Designing an antibody Fv against a Bifidobacterium IrrE N-terminal-like domain-containing protein

The target was an IrrE N-terminal-like domain-containing protein from Bifidobacterium.

Target sequence, possibly a single domain of the protein: MIDIESLAWTWARVVTLPMEVGIQGAFDRDTSTIFLADDLSDVQRSCVLAHEISHAKHRDHGCYGHGSPMERRADMDAARLLINPFEYAAAEVVCDNAIWLARELNVMPYIVHAYREWLYEHPEKANNLCRFDYF

Starting heavy and light variable domains, each numbered sequentially: VH: EVQLVQSGAEVKKPGESLKISCKGSGYSFTNYLIGWVRQMPGKGLEWMGIIDIDDSFTRYSPSFQGQVTISADKSITTAYLQWSSLKASDTAMYYCARLESTTNPNKYDLWGQGTLVTVSS VL: DIVMTQTPLSSPVTLGQPASISCRSSQSLVAPTKGNLLSWLQQRPGQPPRLLIYEASNRFSGVPDRFSGSGAGTDFTLKISRVEAEDVGVYYCMQLYDPTRTFGGGTKVEIK

The two are predicted to dock like this:
């Protein structure tokens, strides 16, 4: 199991504090600091941390628009950190509903959507998972 | 056996380029990070930077940013430290170290034997 | 950058007697969910560093139980309960709290 907290400290400092309503996390390049809201569930915290690690590694700065390429990349990077591909493949055989998968894999639904987007863009990785299914 | 093996000692002149290597074996090279540490003669340890082997992203100490290049070739399980133009002040021992995986806290659990670089005019 | 200050610079010790090494950081190394991000390294003469203690007090695999780490926040101590000949070398503390890692200046342990 990934220790997302330890990985985050490689790339940034992590500070938990009250944040503006609707803001779960942010990355500040000038101080190399990830800020996390103090009211996140364990699952939310892991997903936000994984997302902010992508910003920290890329040294992103500036305004982040919903759906921007930088935000989409951060979500896909988070999904790759948090989702084990063999667990995903096994769970998807049982049920392919994204909300069900999110609960089964212990991630937020938007992480499942981001993982699917990454698989779509990397068909060689999707083919490897399908190979497992045929046996 | 799990080990990091570094390239041999180098004797260079100021202005020359150099690329030294750190080869990992006996473990999954792409599941770890490699850090580089300098030790000047008779001095302590200085952290230079780190590379994520999986995606080649780096972080440098401010003192070394722009002074060296850290890179890796995961196909041959090797990380590199590189200078485009050596200075006499680059004379030092250089160590690579592995940062333990995400199942254990951040710790440098495996160290290479060191590469002595001597730069003299 | 976080400044790490080690004392003493040199610790000559009679064989079999204890040694105590201090490390002080310029700011707290406590990560709220991870504890104290402080490691202790040993460098024997002519050898690379090796890990002794991580997260301030956890002994790394294969490290003898005569080595122990303690402390929190900004003040940390490495103790060797009974110094052996093989313990000669330089000991460094290292903080992993800031992404720019820094080391203490080192403490030389030698047999007198």
């Amino acid at each position: 199991m990934i220790d997302i907290e330890s990985l985050a400290w490689t790339w940034a400092r992590v500070v938990t504090l009250p944040m503006e309503v609707g803001i779960q996390g942010a990355f500040d390049r000038d101080t190399s600091t990830i800020f996390l809201a103090d009211d996140l569930s364990d699952v939310q915290r892991s997903c936000v941390l994984a997302h902010e690690i992508s910003h920290a590694k890329h040294r992103d700065h500036g305004c982040y628009g919903h759906g921007s390429p930088m935000e989409r990349r951060a979500d896909m990077d988070a999904a790759r950190l948090l989702i084990n591909p063999f667990e995903y493949a096994a769970a998807e055989v049982v049920c392919d509903n994204a909300i069900w998968l999110a609960r089964e894999l212990n991630v937020m639904p938007y992480i499942v959507h981001a993982y699917r987007e990454w698989l779509y863009e990397h068909p060689e990785k999707a083919n490897n998972l399908c190979r497992f299914d045929y046996f | 056996e799990v080990q990091l093996v570094q390239s041999g000692a180098e004797v260079k002149k100021p202005g020359e380029s150099l690329k030294i290597s750190c080869k990992g074996s006996g473990y999954s090279f792409t599941n770890y990070l490699i850090g580089w540490v300098r030790q000047m003669p008779g001095k302590g340890l200085e952290w230079m930077g780190i590379i994520d082997i999986d995606d080649s992203f780096t972080r440098y100490s401010p003192s070394f940013q722009g002074q060296v290049t850290i890179s890796a070739d995961k196909s041959i399980t090797t990380a590199y430290l590189q200078w485009s133009s050596l200075k006499a002040s680059d004379t030092a021992m250089y160590y690579c170290a592995r940062l333990e995986s995400t199942t254990n806290p951040n710790k440098y659990d495996l160290w290479g034997q060191g590469t002595l670089v001597t730069v003299s005019s | 950058d976080i400044v790490m200050t080690q004392t003493p610079l040199s610790s000559p010790v009679t064989l079999g007697q204890p040694a105590s090494i201090s490390c002080r950081s310029s700011q707290s190394l406590v990560a709220p969910t991870k504890g104290n991000l402080l490691s202790w390294l040993q460098q024997r003469p002519g050898q690379p560093p090796r890990l002794l203690i991580y997260e301030a007090s956890n002994r790394f695999s294969g490290v003898p139980d005569r080595f122990s780490g303690s402390g929190a926040g900004t003040d940390f101590t490495l103790k060797i309960s009974r110094v052996e000949a093989e313990d000669v070398g330089v000991y460094y503390c290292m903080q992993l709290y800031d992404p720019t890692r820094t080391f203490g200046g080192g403490t030389k342990v030698e047999i007198k």

Every structure and every effect on binding described here was predicted by computation, and none was measured.

1. Heavy F57E/T102N left the modelled interaction about as strong as that of the starting design. Heavy Glu57 lay against target Lys57 and His58, as the phenylalanine had, and added a hydrogen bond to His58. Heavy Asn102 kept the threonine's hydrogen bond with target Asp3, which joined the two backbones and needed no particular side chain. Heavy Asp54 also gained a salt bridge to target Arg80, but the added polar contacts brought no net benefit. The starting sequence remained the working design.

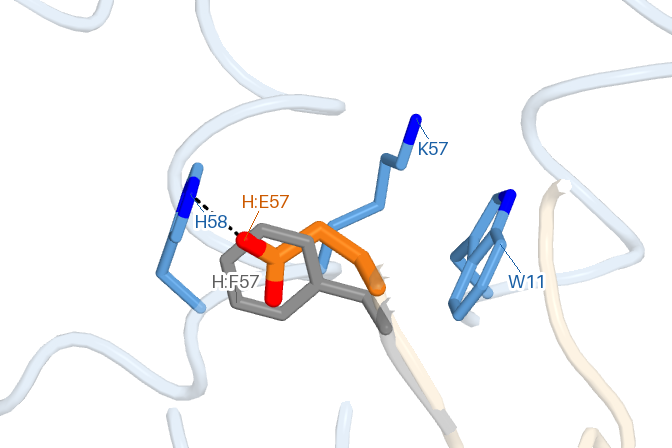
Heavy F57E beside target Trp11, Lys57 and His58, with the old side chain gray, the new one orange and target residues blue. Here and below, any dashes link polar atoms that lie close in one sampled model; the text counts only contacts that most of the models share.

2. Heavy T102N with light L37K was predicted to bind far better, and this variant became the working design. Heavy Asn102 kept the backbone bond to target Asp3 and now also touched Ile2. Light Lys37 rested on target Trp9 as leucine had; lysine can suit an indole ring through both its hydrocarbon stem and its positive charge. Light Gln27 and Asp98 gained contacts with target Arg13, while light Arg101 lost its bond to the target Trp9 backbone. Neither replacement was tested alone, so the credit could not be divided.

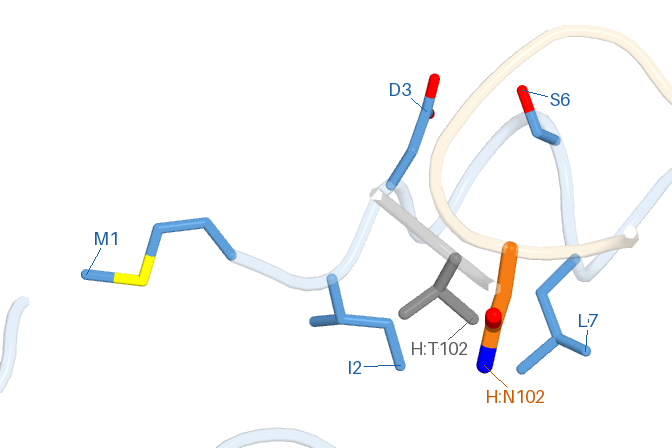
Heavy T102N among target Met1, Ile2, Asp3, Ser6 and Leu7.

3. With light Y97Q/P99M, the modelled interaction got weaker. Light Tyr97 had lain against target Trp9 and Arg13, whereas glutamine only grazed Trp9. Light Met99 preserved the proline's contacts with target Trp11 and Ala12 and extended to Ser32. Loss of the broad aromatic surface was a plausible cause, although removing proline may also have loosened the loop. Neither replacement was kept.

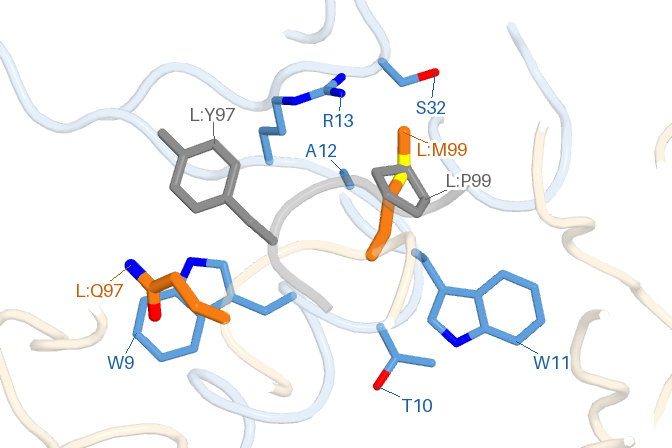
Light Y97Q/P99M with target Trp9 through Arg13 and Ser32.

4. The heavy F57E/T103R/N106H variant was predicted to bind far worse than the working design. Heavy Asn106 had hydrogen-bonded to target Thr10 and the backbone of Ser6; histidine bonded only to Ser6. Heavy Glu57 again bonded to target His58, and heavy Arg103, like the threonine before it, scarcely reached target Asp3. Light Gln27 and Asp98 lost contacts with target Arg13. Disturbed hydrogen bonding along the target helix may have contributed to the decline.

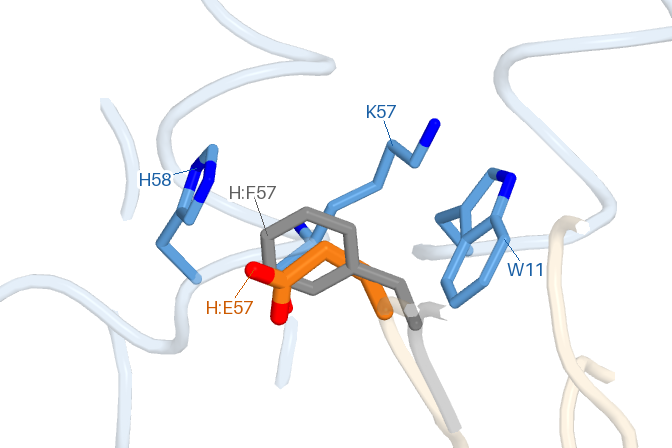
Heavy F57E next to target Trp11, Lys57 and His58.

5. Light A31F/T33H made the modelled interaction much weaker. Light Phe31 touched target Ser6 as well as the alanine's partner, Trp9, while light His33 gave up the threonine's marginal contact with target Glu5. Hydrogen bonds from heavy Arg59 to the target Ala56 backbone and from heavy Asn106 to target Thr10 disappeared. These losses on the other chain suggested that the larger side chains had shifted the way the antibody sat.

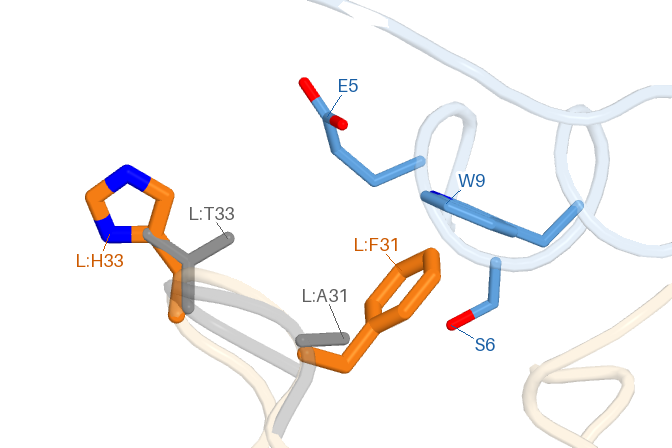
Light A31F/T33H near target Glu5, Ser6 and Trp9, with the old binder superimposed on the new pose.

6. Heavy D55E/N102I was predicted to bind far worse. Heavy Asp55 had formed a salt bridge with target Lys57; glutamate, with the same charge but an extra methylene group, lost it and merely brushed target Arg80. Heavy Ile102 retained the asparagine's contacts with target Ile2 and Asp3. The broken salt bridge was thus the more evident suspect, though hydrogen bonds to target Ser6, Thr10 and Arg13 were also lost elsewhere.

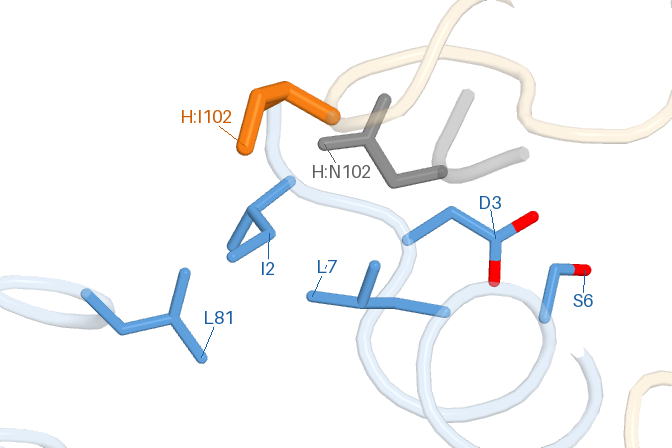
Heavy N102I with target Ile2, Asp3, Ser6, Leu7 and Leu81.

7. Combining heavy R59V/N102H with light A31L gave a much weaker modelled interaction. The antibody could not be placed reliably on the target, so its new contacts were unknown. In the working design, heavy Arg59 had leaned on target Trp11 and hydrogen-bonded to the backbone of Trp11 and Ala56. A valine side chain could not make such bonds, which offered one possible explanation.

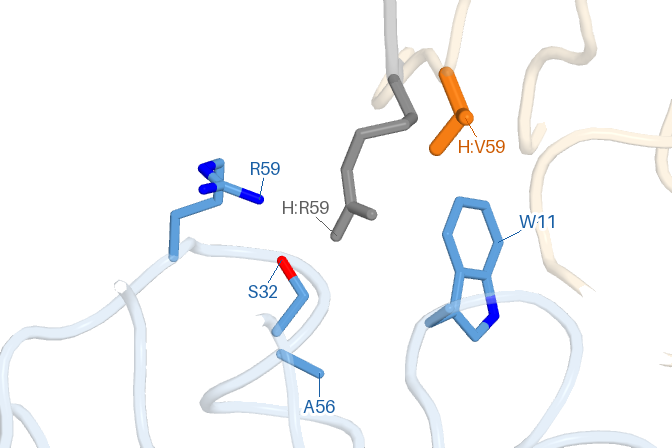
Heavy R59V with target Trp11, Ser32, Ala56 and Arg59.

8. The variant carrying heavy F57Q and light T33N was predicted to bind worse. Heavy Gln57 stayed against target Lys57 but lost the phenylalanine's contact with His58. Light Asn33 found no stable partner, where threonine had grazed target Glu5, and neighboring light Lys34 lost its hydrogen bond to target Ser6. A looser fit at either site could have accounted for the result.

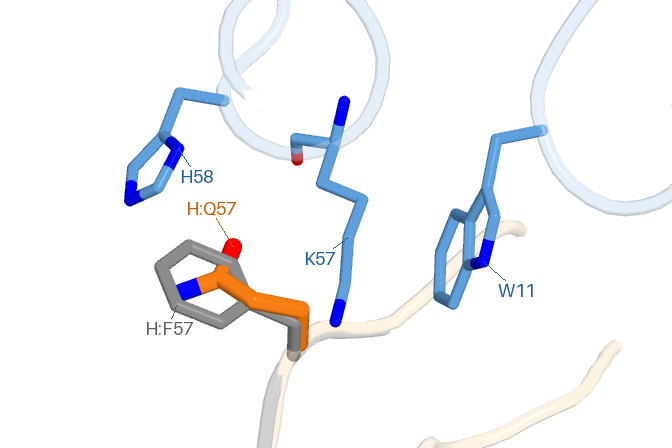
Heavy F57Q alongside target Trp11, Lys57 and His58.

9. The modelled interaction got far weaker with heavy D55E/N106V. Heavy Glu55 formed a salt bridge with target Arg80 in place of the aspartate's bridge to Lys57. Heavy Val106, lacking a polar side chain, lost the asparagine's hydrogen bonds to target Ser6 and Thr10. Both replacements removed specific polar contacts, and the new salt bridge apparently did not compensate.

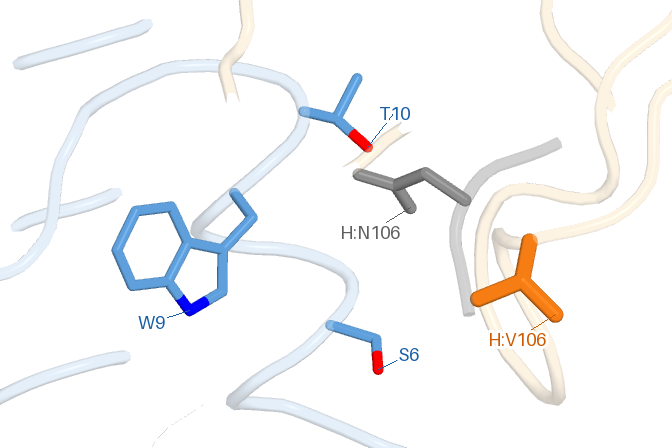
Heavy N106V beside target Ser6, Trp9 and Thr10.

10. Heavy S101G together with light Y97F was predicted to bind worse. Heavy Ser101 had touched target Thr10 and shared a backbone hydrogen bond with Leu7; glycine held neither, and heavy Asn106 also let go of Thr10. Light Phe97 kept the tyrosine's contacts with target Trp9 and Arg13. This pointed toward a more flexible heavy CDR3 loop as the cause, without excluding a role for the missing tyrosine hydroxyl.

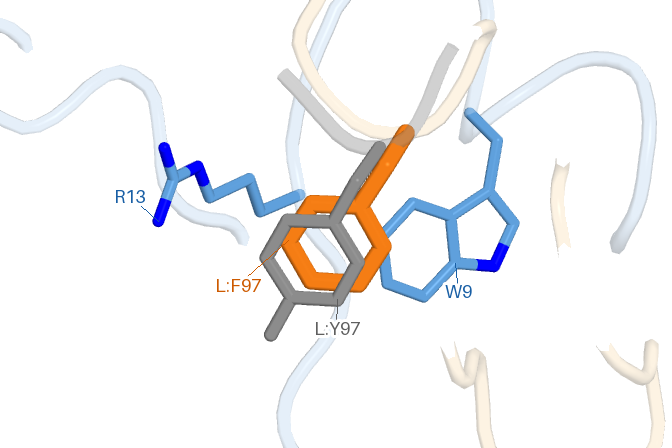
Light Y97F with target Trp9 and Arg13.

11. Heavy F57I/S101V with light Q27A strengthened the modelled interaction, and all three replacements entered the working design. Heavy Ile57 kept the contacts with target Lys57 and His58 and added Trp11. Heavy Val101 nestled against target Leu7 and Thr10, although the serine's backbone bond to Leu7 was absent. Light Ala27 gave up the glutamine's hydrogen bond to target Arg13. Better nonpolar packing seemed to outweigh the lost bonds.

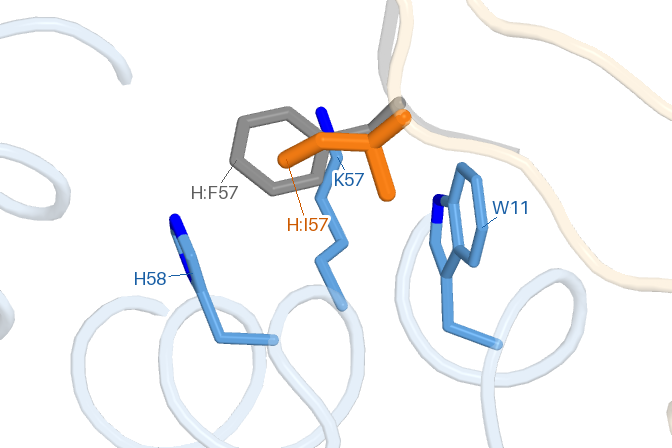
Heavy F57I near target Trp11, Lys57 and His58.

12. Heavy L33I with light K37Q was predicted to bind worse than the new working design. Heavy Ile33 kept the leucine's contact with target Trp11 and added Thr10, but heavy Val101 and Asn106 both lost their hold on Thr10. Light Gln37 failed to maintain the lysine's contact with target Trp9. Either reduced coverage of that tryptophan or rearrangement around the threonine might have been responsible.

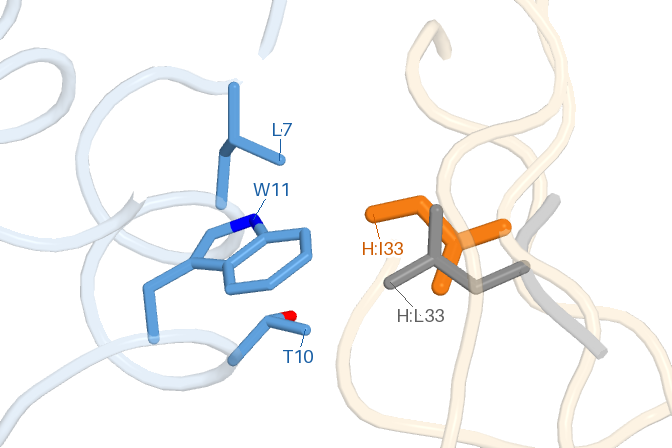
Heavy L33I with target Leu7, Thr10 and Trp11.

13. Light T33N/Y97D weakened the modelled interaction greatly. Light Asn33 again lost the threonine's faint contact with target Glu5. Light Asp97 only skimmed target Trp9 and, despite its negative charge, formed no salt bridge with the tyrosine's other partner, Arg13. As in variant 3, a smaller polar side chain appeared to be a poor substitute for the ring.

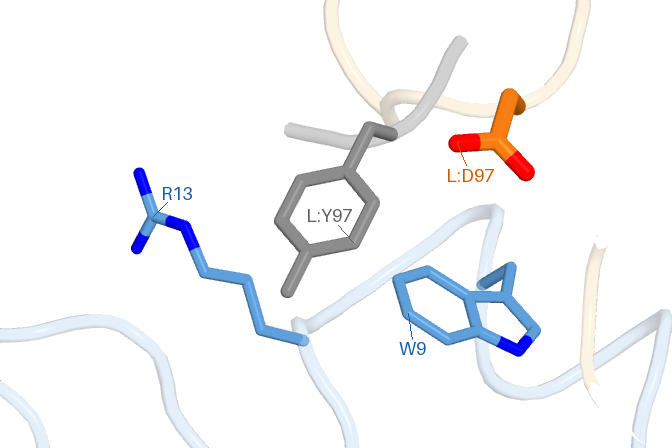
Light Y97D next to target Trp9 and Arg13.

14. With heavy N106Q and light T33Y/D98W, the antibody was predicted to bind far worse. Heavy Gln106 preserved the hydrogen bonds to target Ser6 and Thr10, and light Tyr33 lay against target Glu5 and Arg45, improving on the threonine's reach. However, light Trp98 exchanged a salt bridge with target Arg13 for simple packing. Light Lys34 also came away from target Ser6, and light Lys37 from Trp9. The added aromatic bulk may have cost more in existing contacts than it supplied in new ones.

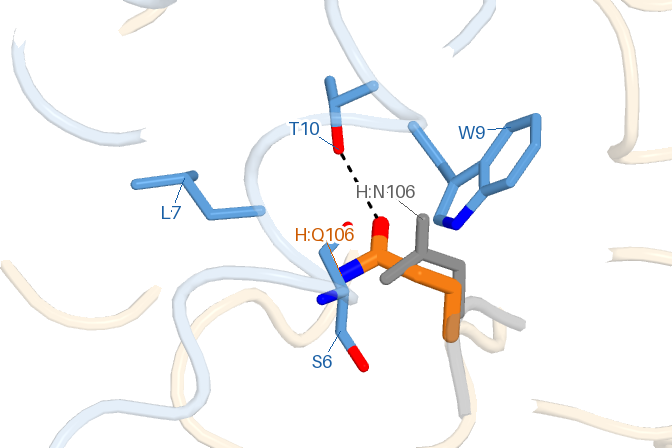
Heavy N106Q among target Ser6, Leu7, Trp9 and Thr10.

15. Heavy N102F with light K34R left predicted binding essentially unchanged, and the working design was retained. Heavy Phe102 kept the contacts with target Ile2 and Asp3 and reached Leu7 and Phe132, while heavy Thr30 and Asp52 engaged target Arg131. Light Arg34 preserved the lysine's salt bridge to target Asp3 but lost its contacts with Ser6. Gains and losses may have cancelled.

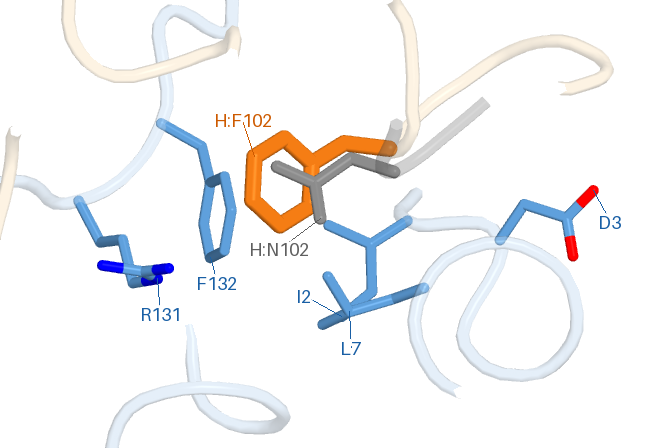
Heavy N102F with target Ile2, Asp3, Leu7, Arg131 and Phe132.

16. Heavy N104G with light K37M was predicted to bind better, and both replacements were kept. Heavy Asn104 had hardly touched target Ser6, whereas glycine hydrogen-bonded to it through the backbone, perhaps because glycine allowed a different turn in the loop. Light Met37 stayed against target Trp9 as lysine had, so that contact did not require a charge. Heavy Val101 gained the backbone bond to target Leu7 once made by serine, and light Lys34 joined the packing around target Trp9.

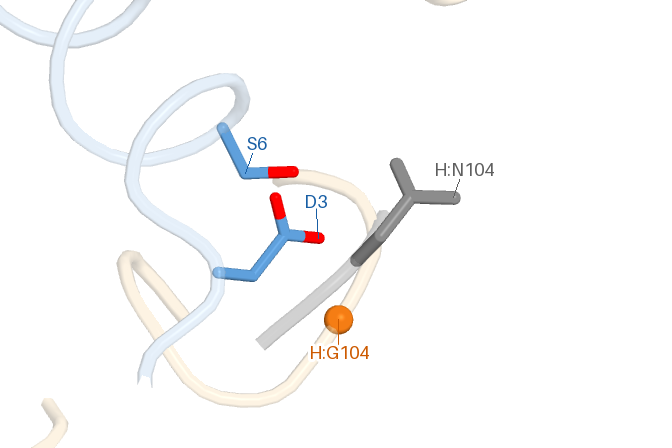
Heavy N104G beside target Asp3 and Ser6.

Variant 16 was the best design overall and was predicted to bind far better than the start, with a confidently modelled interface. It carried heavy F57I/S101V/T102N/N104G and light Q27A/L37M.

Final sequences: VH: EVQLVQSGAEVKKPGESLKISCKGSGYSFTNYLIGWVRQMPGKGLEWMGIIDIDDSITRYSPSFQGQVTISADKSITTAYLQWSSLKASDTAMYYCARLEVNTGPNKYDLWGQGTLVTVSS VL: DIVMTQTPLSSPVTLGQPASISCRSSASLVAPTKGNMLSWLQQRPGQPPRLLIYEASNRFSGVPDRFSGSGAGTDFTLKISRVEAEDVGVYYCMQLYDPTRTFGGGTKVEIK

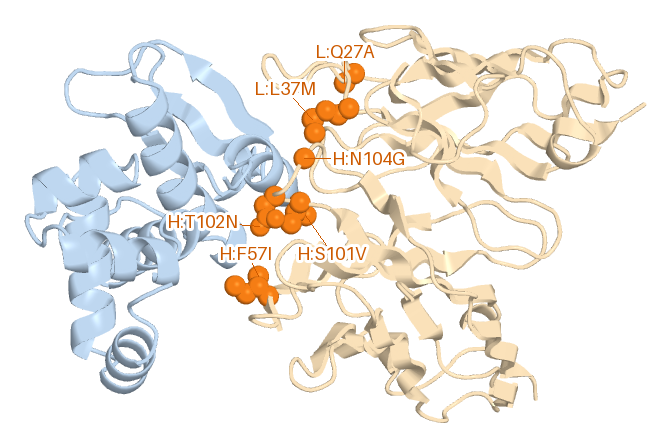
The whole final complex, with the target pale blue, the binder pale orange and side chains that differ from the start as orange spheres.

The predictions favored a binder that enclosed target Trp9 and Trp11. Around Trp9, they favored tyrosine at light 97, a small alanine at light 31 and a long, flexible methionine or lysine at light 37. Around Trp11, they favored nonpolar heavy Leu33, Ile50 and Ile57 and light Pro99, with heavy Arg59 bonding to the target backbone. Along target Ile2 to Thr10, the preferred heavy CDR3 combined valine at 101 for packing, backbone hydrogen bonds from 101, 102 and Gly104, and asparagine at 106. Complementary charges completed the site: heavy Asp52 and Asp55 with target Lys57, light Lys34 with target Asp3, and light Asp98 with target Arg13.

The predictions disfavored variants that lengthened heavy Asp55, removed the side chain at heavy 101, replaced heavy Arg59, heavy Asn106, light Tyr97 or light Asp98, or enlarged light 31 or 33. Because replacements always came in groups, these preferences remained inferences. In general, the models favored added contacts that left the packing on the tryptophans, the salt bridges and the heavy Asn106 hydrogen bonds in place.